# Shaping a nanobody against a Corynebacterium L7/L12 domain protein

The target is a ribosomal protein L7/L12 C-terminal domain-containing protein from Corynebacterium, or possibly one domain of it: MKFIYGFATLCFLLTAVTYYMGGRWGWGTAILILGIGTAILTYVEFKKPPRVEFTASVANSIPDDTKVEVARLKRDGDTVSATRCLREAVPGLSLPDAKDAVERFF

The starting binder is a 116-residue nanobody: QVQLVESGGGLVQPGGRLRLSCAASGFDFDGANLQWYRQSPGTERELVAAISSTTSRTDYGDSVKGRFTISRDNAKTTVYLEMNSLKPEDTATYYCSALTPNNLYWGRGTQVTVSS

Predicted starting complex, target first:
């Protein structure tokens, strides 16, 4: 889907140029803003890490020391720090999934 | 002194059943998250099943989901792994593990062999 955003950006920019060359600058400006918007969305989508779900395989990949630290933070009542620690160990793990994983595995 | 002692392993035919037990002592069993891991020669250990201390919620590795069941008995301080529909690929040494806020403890392991 990422290249679809790039194609749309190109289409908007080309259309804006044709409107400018035809003297319809109000429409050309509006379309250019849309093209800029889709370019920004394309950049954000390419920078976005893939969503990771917390599974038994992901749990196995976490270092033992990290597992103990998350369990310790949970037991101390600092669920926010436990969740953040887990999310740092598993890039792309969403906040709800990390909170559930702390409850299920830690 | 912490002890985790696995039992119930052995040789079984494909499609067979085994029940593993892990007797625990020397730590707060009720507050520990309990897991079963397995390791075949030449591979890294793999998380098979986990059971939560707070909710008794369970989770399983994809390869064993629907065939294995983890349970715990806090009165006997024992965790169980019921293995059904066993396959040759389930052949491994199975380890009991307990995660506490202080440390992660491991048992000695019990061998499970599934062979035709």
């Amino acid at each position: 889907m990422k290249f679809i955003y790039g194609f749309a950006t190109l289409c908007f920019l080309l259309t804006a140029v044709t409107y400018y060359m035809g003297g319809r600058w109000g429409w050309g400006t509006a379309i250019l803003i849309l093209g800029i918007g889709t370019a920004i969305l394309t950049y954000v989508e390419f920078k976005k890490p893939p969503r990771v779900e917390f599974t038994a395989s992901v749990a196995n990949s976490i270092p033992d020391d990290t597992k103990v630290e998350v369990a310790r933070l949970k037991r101390d009542g600092d669920t926010v720090s436990a969740t953040r620690c887990l999310r740092e160990a598993v890039p792309g793990l969403s906040l709800p999934d990390a909170k559930d994983a702390v409850e299920r595995f830690f | 002194q912490v002890q985790l002692v696995e039992s119930g392993g052995g040789l079984v035919q494909p499609g067979g059943r085994l029940r593993l037990s892990c007797a625990a002592s020397g730590f707060d069993f009720d507050g520990a998250n309990l897991q079963w891991y397995r390791q075949s020669p030449g591979t890294e250990r793999e998380l098979v099943a986990a059971i939560s201390s707070t909710t008794s919620r369970t989770d399983y590795g994809d390869s064993v989901k629907g065939r294995f069941t983890i349970s715990r008995d806090n009165a006997k301080t024992t965790v169980y792994l019921e293995m059904n529909s066993l396959k040759p690929e389930d052949t491994a040494t199975y380890y009991c593990s307990a995660l506490t806020p202080n440390n992660l403890y491991w048992g000695r392991g019990t061998q499970v062999t599934v062979s035709s």

The target site is mostly helical, taking in Ala56 to Arg75 along with Arg104 and Phe105, while loops supply Phe54, Thr55 and Phe106. Residues are numbered sequentially along each chain, without an antibody numbering scheme.

Every structure and binding effect described here is computed, and none has been measured. Each design modifies the baseline, the best sequence so far. The starting nanobody has no reliably modelled position on the target.

## The CDR2 and CDR3 loops

The first design makes Leu99Ile in the binder's CDR3, and predicted binding is reduced. Isoleucine is just as hydrophobic but branches closer to the backbone. Neither version docks convincingly, so contacts cannot explain the difference. Leu99 stays.

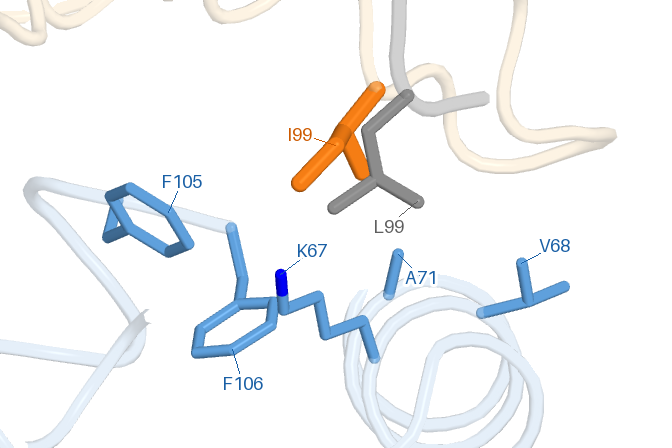
Leu99Ile near target Lys67, Val68, Ala71, Phe105 and Phe106, with the old side chain gray, the new one orange and the target's residues blue. Each close-up shows one of several predicted models, with close polar atoms joined by dashes; the text goes by what most predictions agree on, which may be fewer bonds.

Pairing Ala50Gly in CDR2 with Pro101Leu in CDR3 is predicted to destabilize the complex. Both changes give the backbone more freedom, which may be costly, but the placement remains uncertain and their effects cannot be separated. Neither is kept.

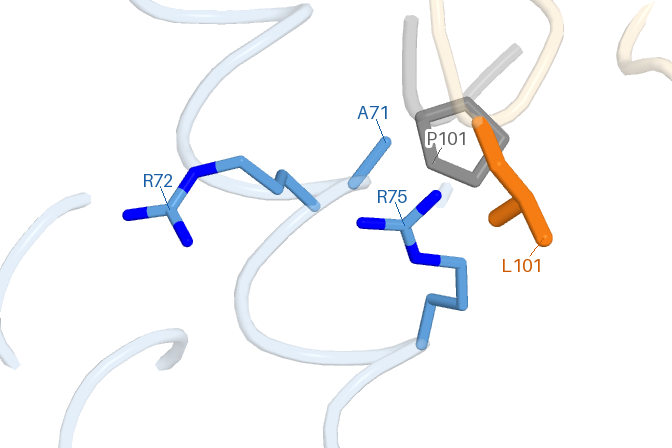
Pro101Leu beside target Ala71, Arg72 and Arg75.

With Arg57Tyr in CDR2 and Leu104Met in CDR3, predicted binding is improved. A credible pose appears, with Tyr57 against the target's Arg104 and Phe105, and Met104 against its Asp64 and Lys67. Tyrosine plausibly suits an arginine and an aromatic ring better than another positive charge does, while flexible methionine can lie along a lysine's carbon chain. The pair shares the credit and enters the baseline.

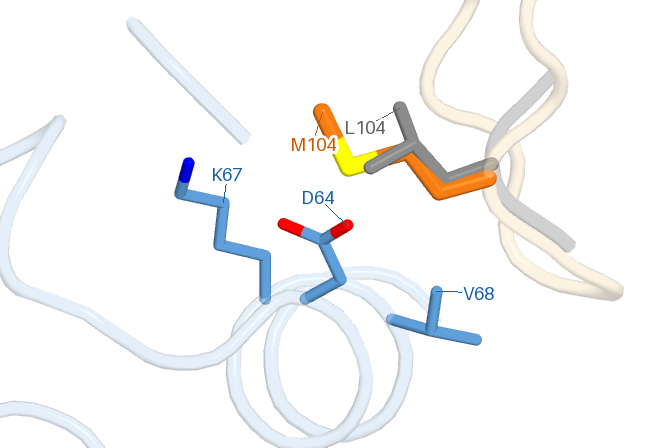
Leu104Met beside target Asp64, Lys67 and Val68.

Ser53Ala in CDR2 is predicted to stabilize the complex. Neither side chain makes a lasting contact with the target, so the interface offers no explanation, though losing the hydroxyl might affect the loop's shape. Ala53 is carried forward.

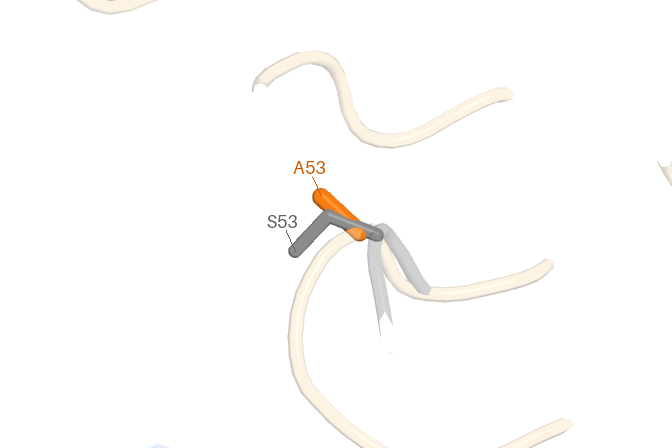
Ser53Ala, with no target residue close enough to be drawn.

## Asn33 in CDR1 and its CDR3 neighbours

Combining Asn33Tyr with Met104Tyr sharply reduces predicted binding. In the baseline, the binder's Asn33 hydrogen-bonds to the backbone of target Phe105 and Phe106, and Met104 rests on target Asp64 and Lys67. With both replaced by bulky rings, the pose becomes unreliable. Either ring could be responsible, and both are discarded.

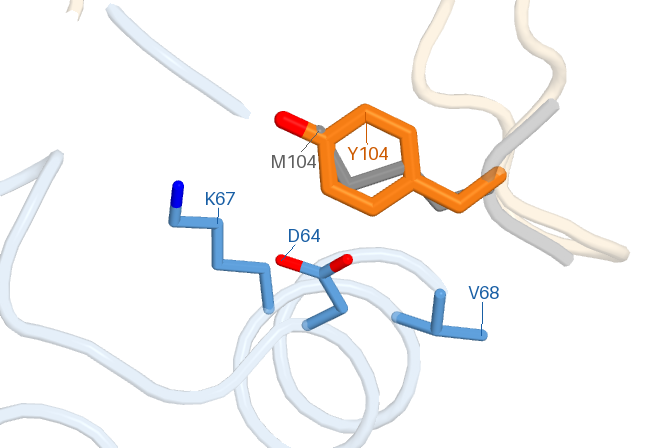
Met104Tyr beside target Asp64, Lys67 and Val68.

Asn33Tyr together with Pro101Glu is predicted to destabilize the complex greatly. The binder's Pro101 had nestled against target Ala71, Arg72 and Arg75. Glutamate could in principle pair with those arginines, yet no dependable pose survives, and the baseline stands. Asn33Tyr is common to this design and the previous one, which casts suspicion on it without isolating it.

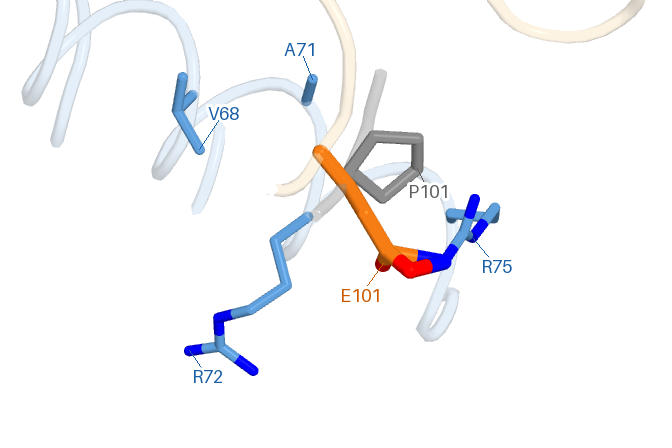
Pro101Glu near target Val68, Ala71, Arg72 and Arg75.

## CDR2 and the target's Phe105

The next design makes Ser52Thr, and predicted binding is greatly reduced. The binder's Ser52 only grazes target Arg104, whereas threonine hydrogen-bonds to that residue's backbone and presses against both it and Phe105. Binder Asp59 also reaches Phe105, but Leu47 and Ala50 lose their hold on the ring. The extra methyl group seems to disturb the surrounding fit, so serine stays.

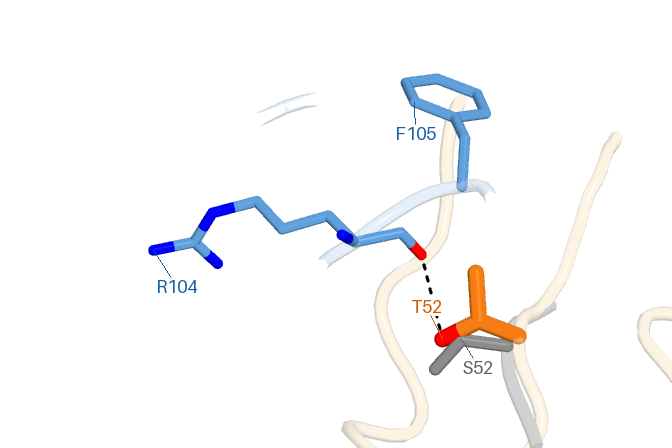
Ser52Thr beside target Arg104 and Phe105.

Ser52Met is likewise predicted to destabilize the complex severely, and is dropped. Methionine lies against target Arg104 and Phe105, while binder Ala50 again parts from Phe105. A branched side chain and a long one both add local contact yet fare much worse, suggesting that position 52 has little room to spare.

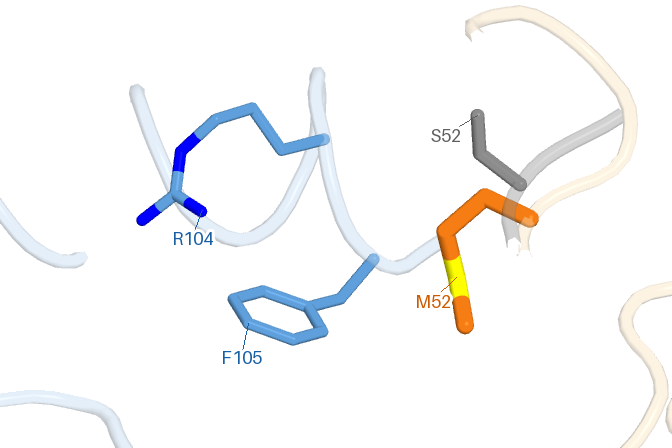
Ser52Met beside target Arg104 and Phe105.

Asp59Ile, further along CDR2, improves predicted binding. Aspartate merely brushes target Thr55 and Ala56, while isoleucine settles against both, plus Phe54 and Phe105. This largely nonpolar patch probably prefers a hydrocarbon to a charge that needs water around it.

There are losses too: binder Leu47 leaves Phe105, Asn33 gives up its hydrogen bond to the Phe106 backbone, and binder Trp106 loses one to target Asp64. Even so, Ile59 joins the baseline.

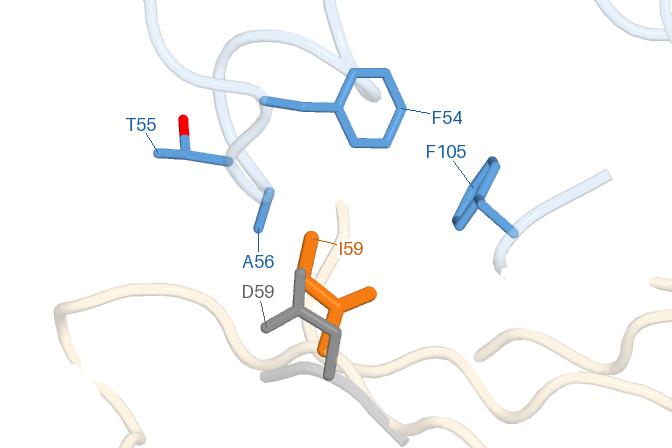
Asp59Ile among target Phe54, Thr55, Ala56 and Phe105.

## The rim of the interface

Asp30Ser in CDR1 leaves predicted binding essentially unchanged. Neither residue holds a steady contact with the target, consistent with a charge that matters little here. Asp30 remains.

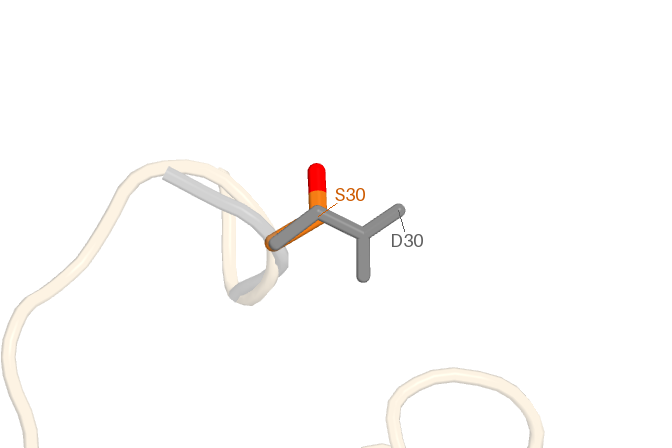
Asp30Ser, with no target residue near enough to show.

With Asn102Asp in CDR3, predicted binding is about the same. A hydrogen bond to target Arg75 becomes a salt bridge. The stronger attraction may be offset by the cost of pulling water away from the charges, and the change is not adopted.

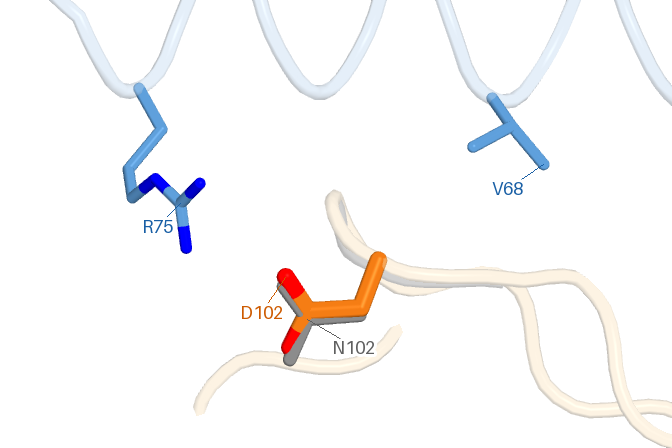
Asn102Asp near target Val68 and Arg75.

Thr54Glu in CDR2 also makes little difference to predicted binding. Threonine skims target Glu103, whereas glutamate forms a salt bridge with target Lys74. Again a new ion pair brings no clear benefit, perhaps because water competes for it. The baseline keeps Thr54.

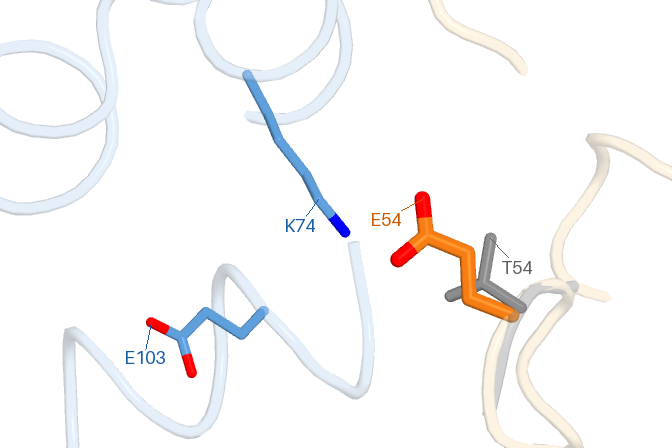
Thr54Glu near target Lys74 and Glu103.

## Contacts along the target's helices

Ser52Thr combined with Met104Leu reduces predicted binding. In the current baseline, Ser52 hydrogen-bonds to the backbone of target Arg104; threonine trades that bond for contact with Phe105. Leucine still touches target Asp64 but misses Lys67, and target Ala71 now meets binder Leu99 instead of Pro101. Threonine fared poorly on an earlier baseline, so leucine's own effect is unclear. Neither is retained.

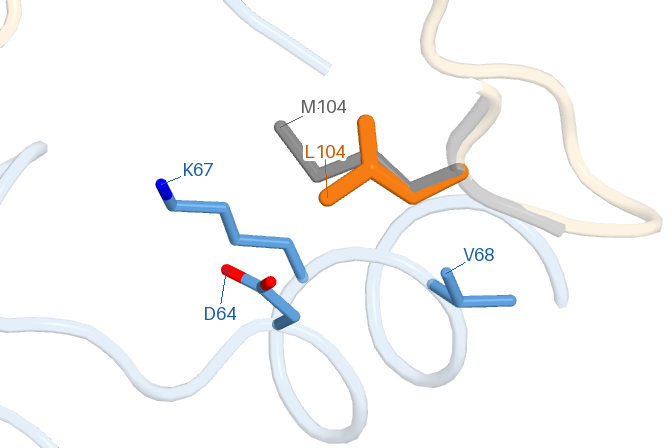
Met104Leu beside target Asp64, Lys67 and Val68.

For Asn102Tyr, predicted binding is roughly unchanged. Tyrosine keeps a hydrogen bond to target Arg75 and also leans against it, while binder Thr55 gains a bond to the backbone of target Arg104. Asparagine, aspartate and tyrosine all engage Arg75 with similar results, so position 102 looks tolerant. Asn102 stays.

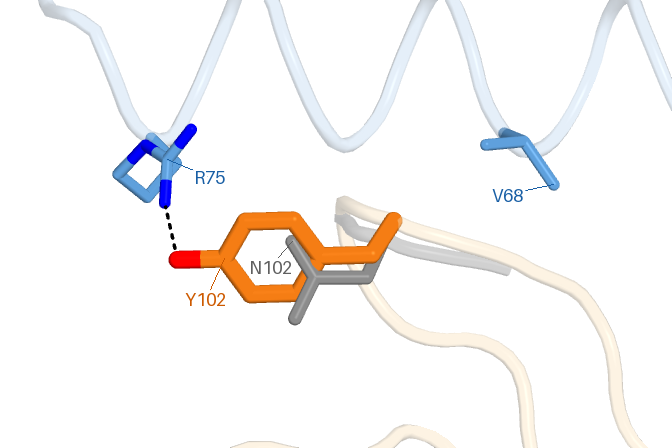
Asn102Tyr near target Val68 and Arg75.

Met104Pro is predicted to destabilize the complex markedly. Methionine's contacts with target Asp64 and Lys67 give way to an uncertain pose. Proline lacks methionine's reach and restricts the backbone, and either could upset CDR3. Met104 is retained.

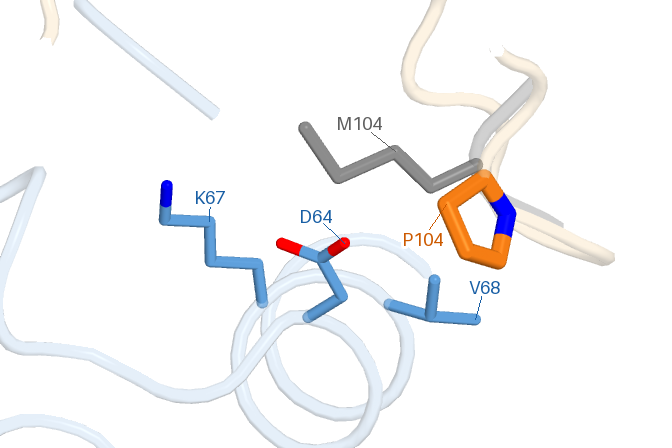
Met104Pro beside target Asp64, Lys67 and Val68.

## The tip of CDR2

Thr55Ser and Ser56Lys together improve predicted binding. The binder's Thr55 had only a glancing contact with target Arg104, and neither new residue, nor the old Ser56, steadily touches the target.

Elsewhere, binder Asn33 regains its bond to the target's Phe106 backbone and leans on Phe105, while Ala50 leaves Phe105 and Ser52 loses its bond to Arg104. The benefit may come from this resettling, but cannot be assigned to either change. Both are kept.

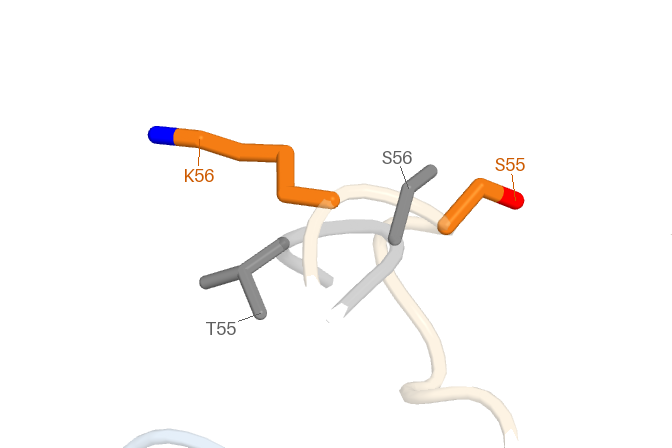
Thr55Ser and Ser56Lys, with the old binder laid onto the new pose and no target residue close enough to be drawn.

## The whole interface

That design is the best overall, carrying Ser53Ala, Thr55Ser, Ser56Lys, Arg57Tyr, Asp59Ile and Leu104Met. Its predicted binding is greatly improved over the start, and its interface is modelled with confidence.

Its sequence is: QVQLVESGGGLVQPGGRLRLSCAASGFDFDGANLQWYRQSPGTERELVAAISATSKYTIYGDSVKGRFTISRDNAKTTVYLEMNSLKPEDTATYYCSALTPNNMYWGRGTQVTVSS

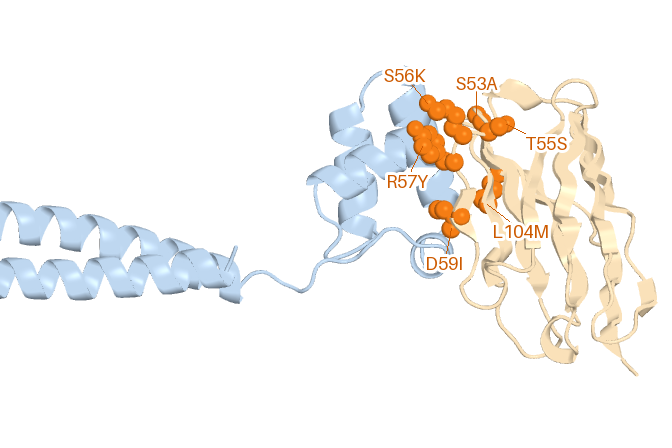
The final complex, with the target pale blue, the binder pale orange and the side chains that differ from the start as orange spheres.

## What this target wants

The predictions favor covering the target's Phe105 region with an aromatic residue at binder position 57 and a hydrophobic one at 59, with Asn33 bonding to the nearby target backbone. Only isoleucine at 59 is supported by a change made alone.

In CDR3, they favor keeping Leu99 against target Lys67, Val68 and Phe106, compact Pro101 against Ala71, Arg72 and Arg75, and flexible Met104 along Asp64 and Lys67. Position 102 accepts varied hydrogen-bonding partners for Arg75.

The nanobody framework contributes as well, though it was never varied. Tyr37 hydrogen-bonds to target Lys67, Arg45 pairs with Asp64, Leu47 rests on Ala56 and Asn60, and the backbones of Arg45 and Leu47 bond to Asn60.

The predictions argue against enlarging Ser52, placing proline at 104 and, less conclusively, putting tyrosine at 33. Added salt bridges at the rim bring no clear computed gain. What they favor most is filling the nonpolar patch without crowding the residues around it.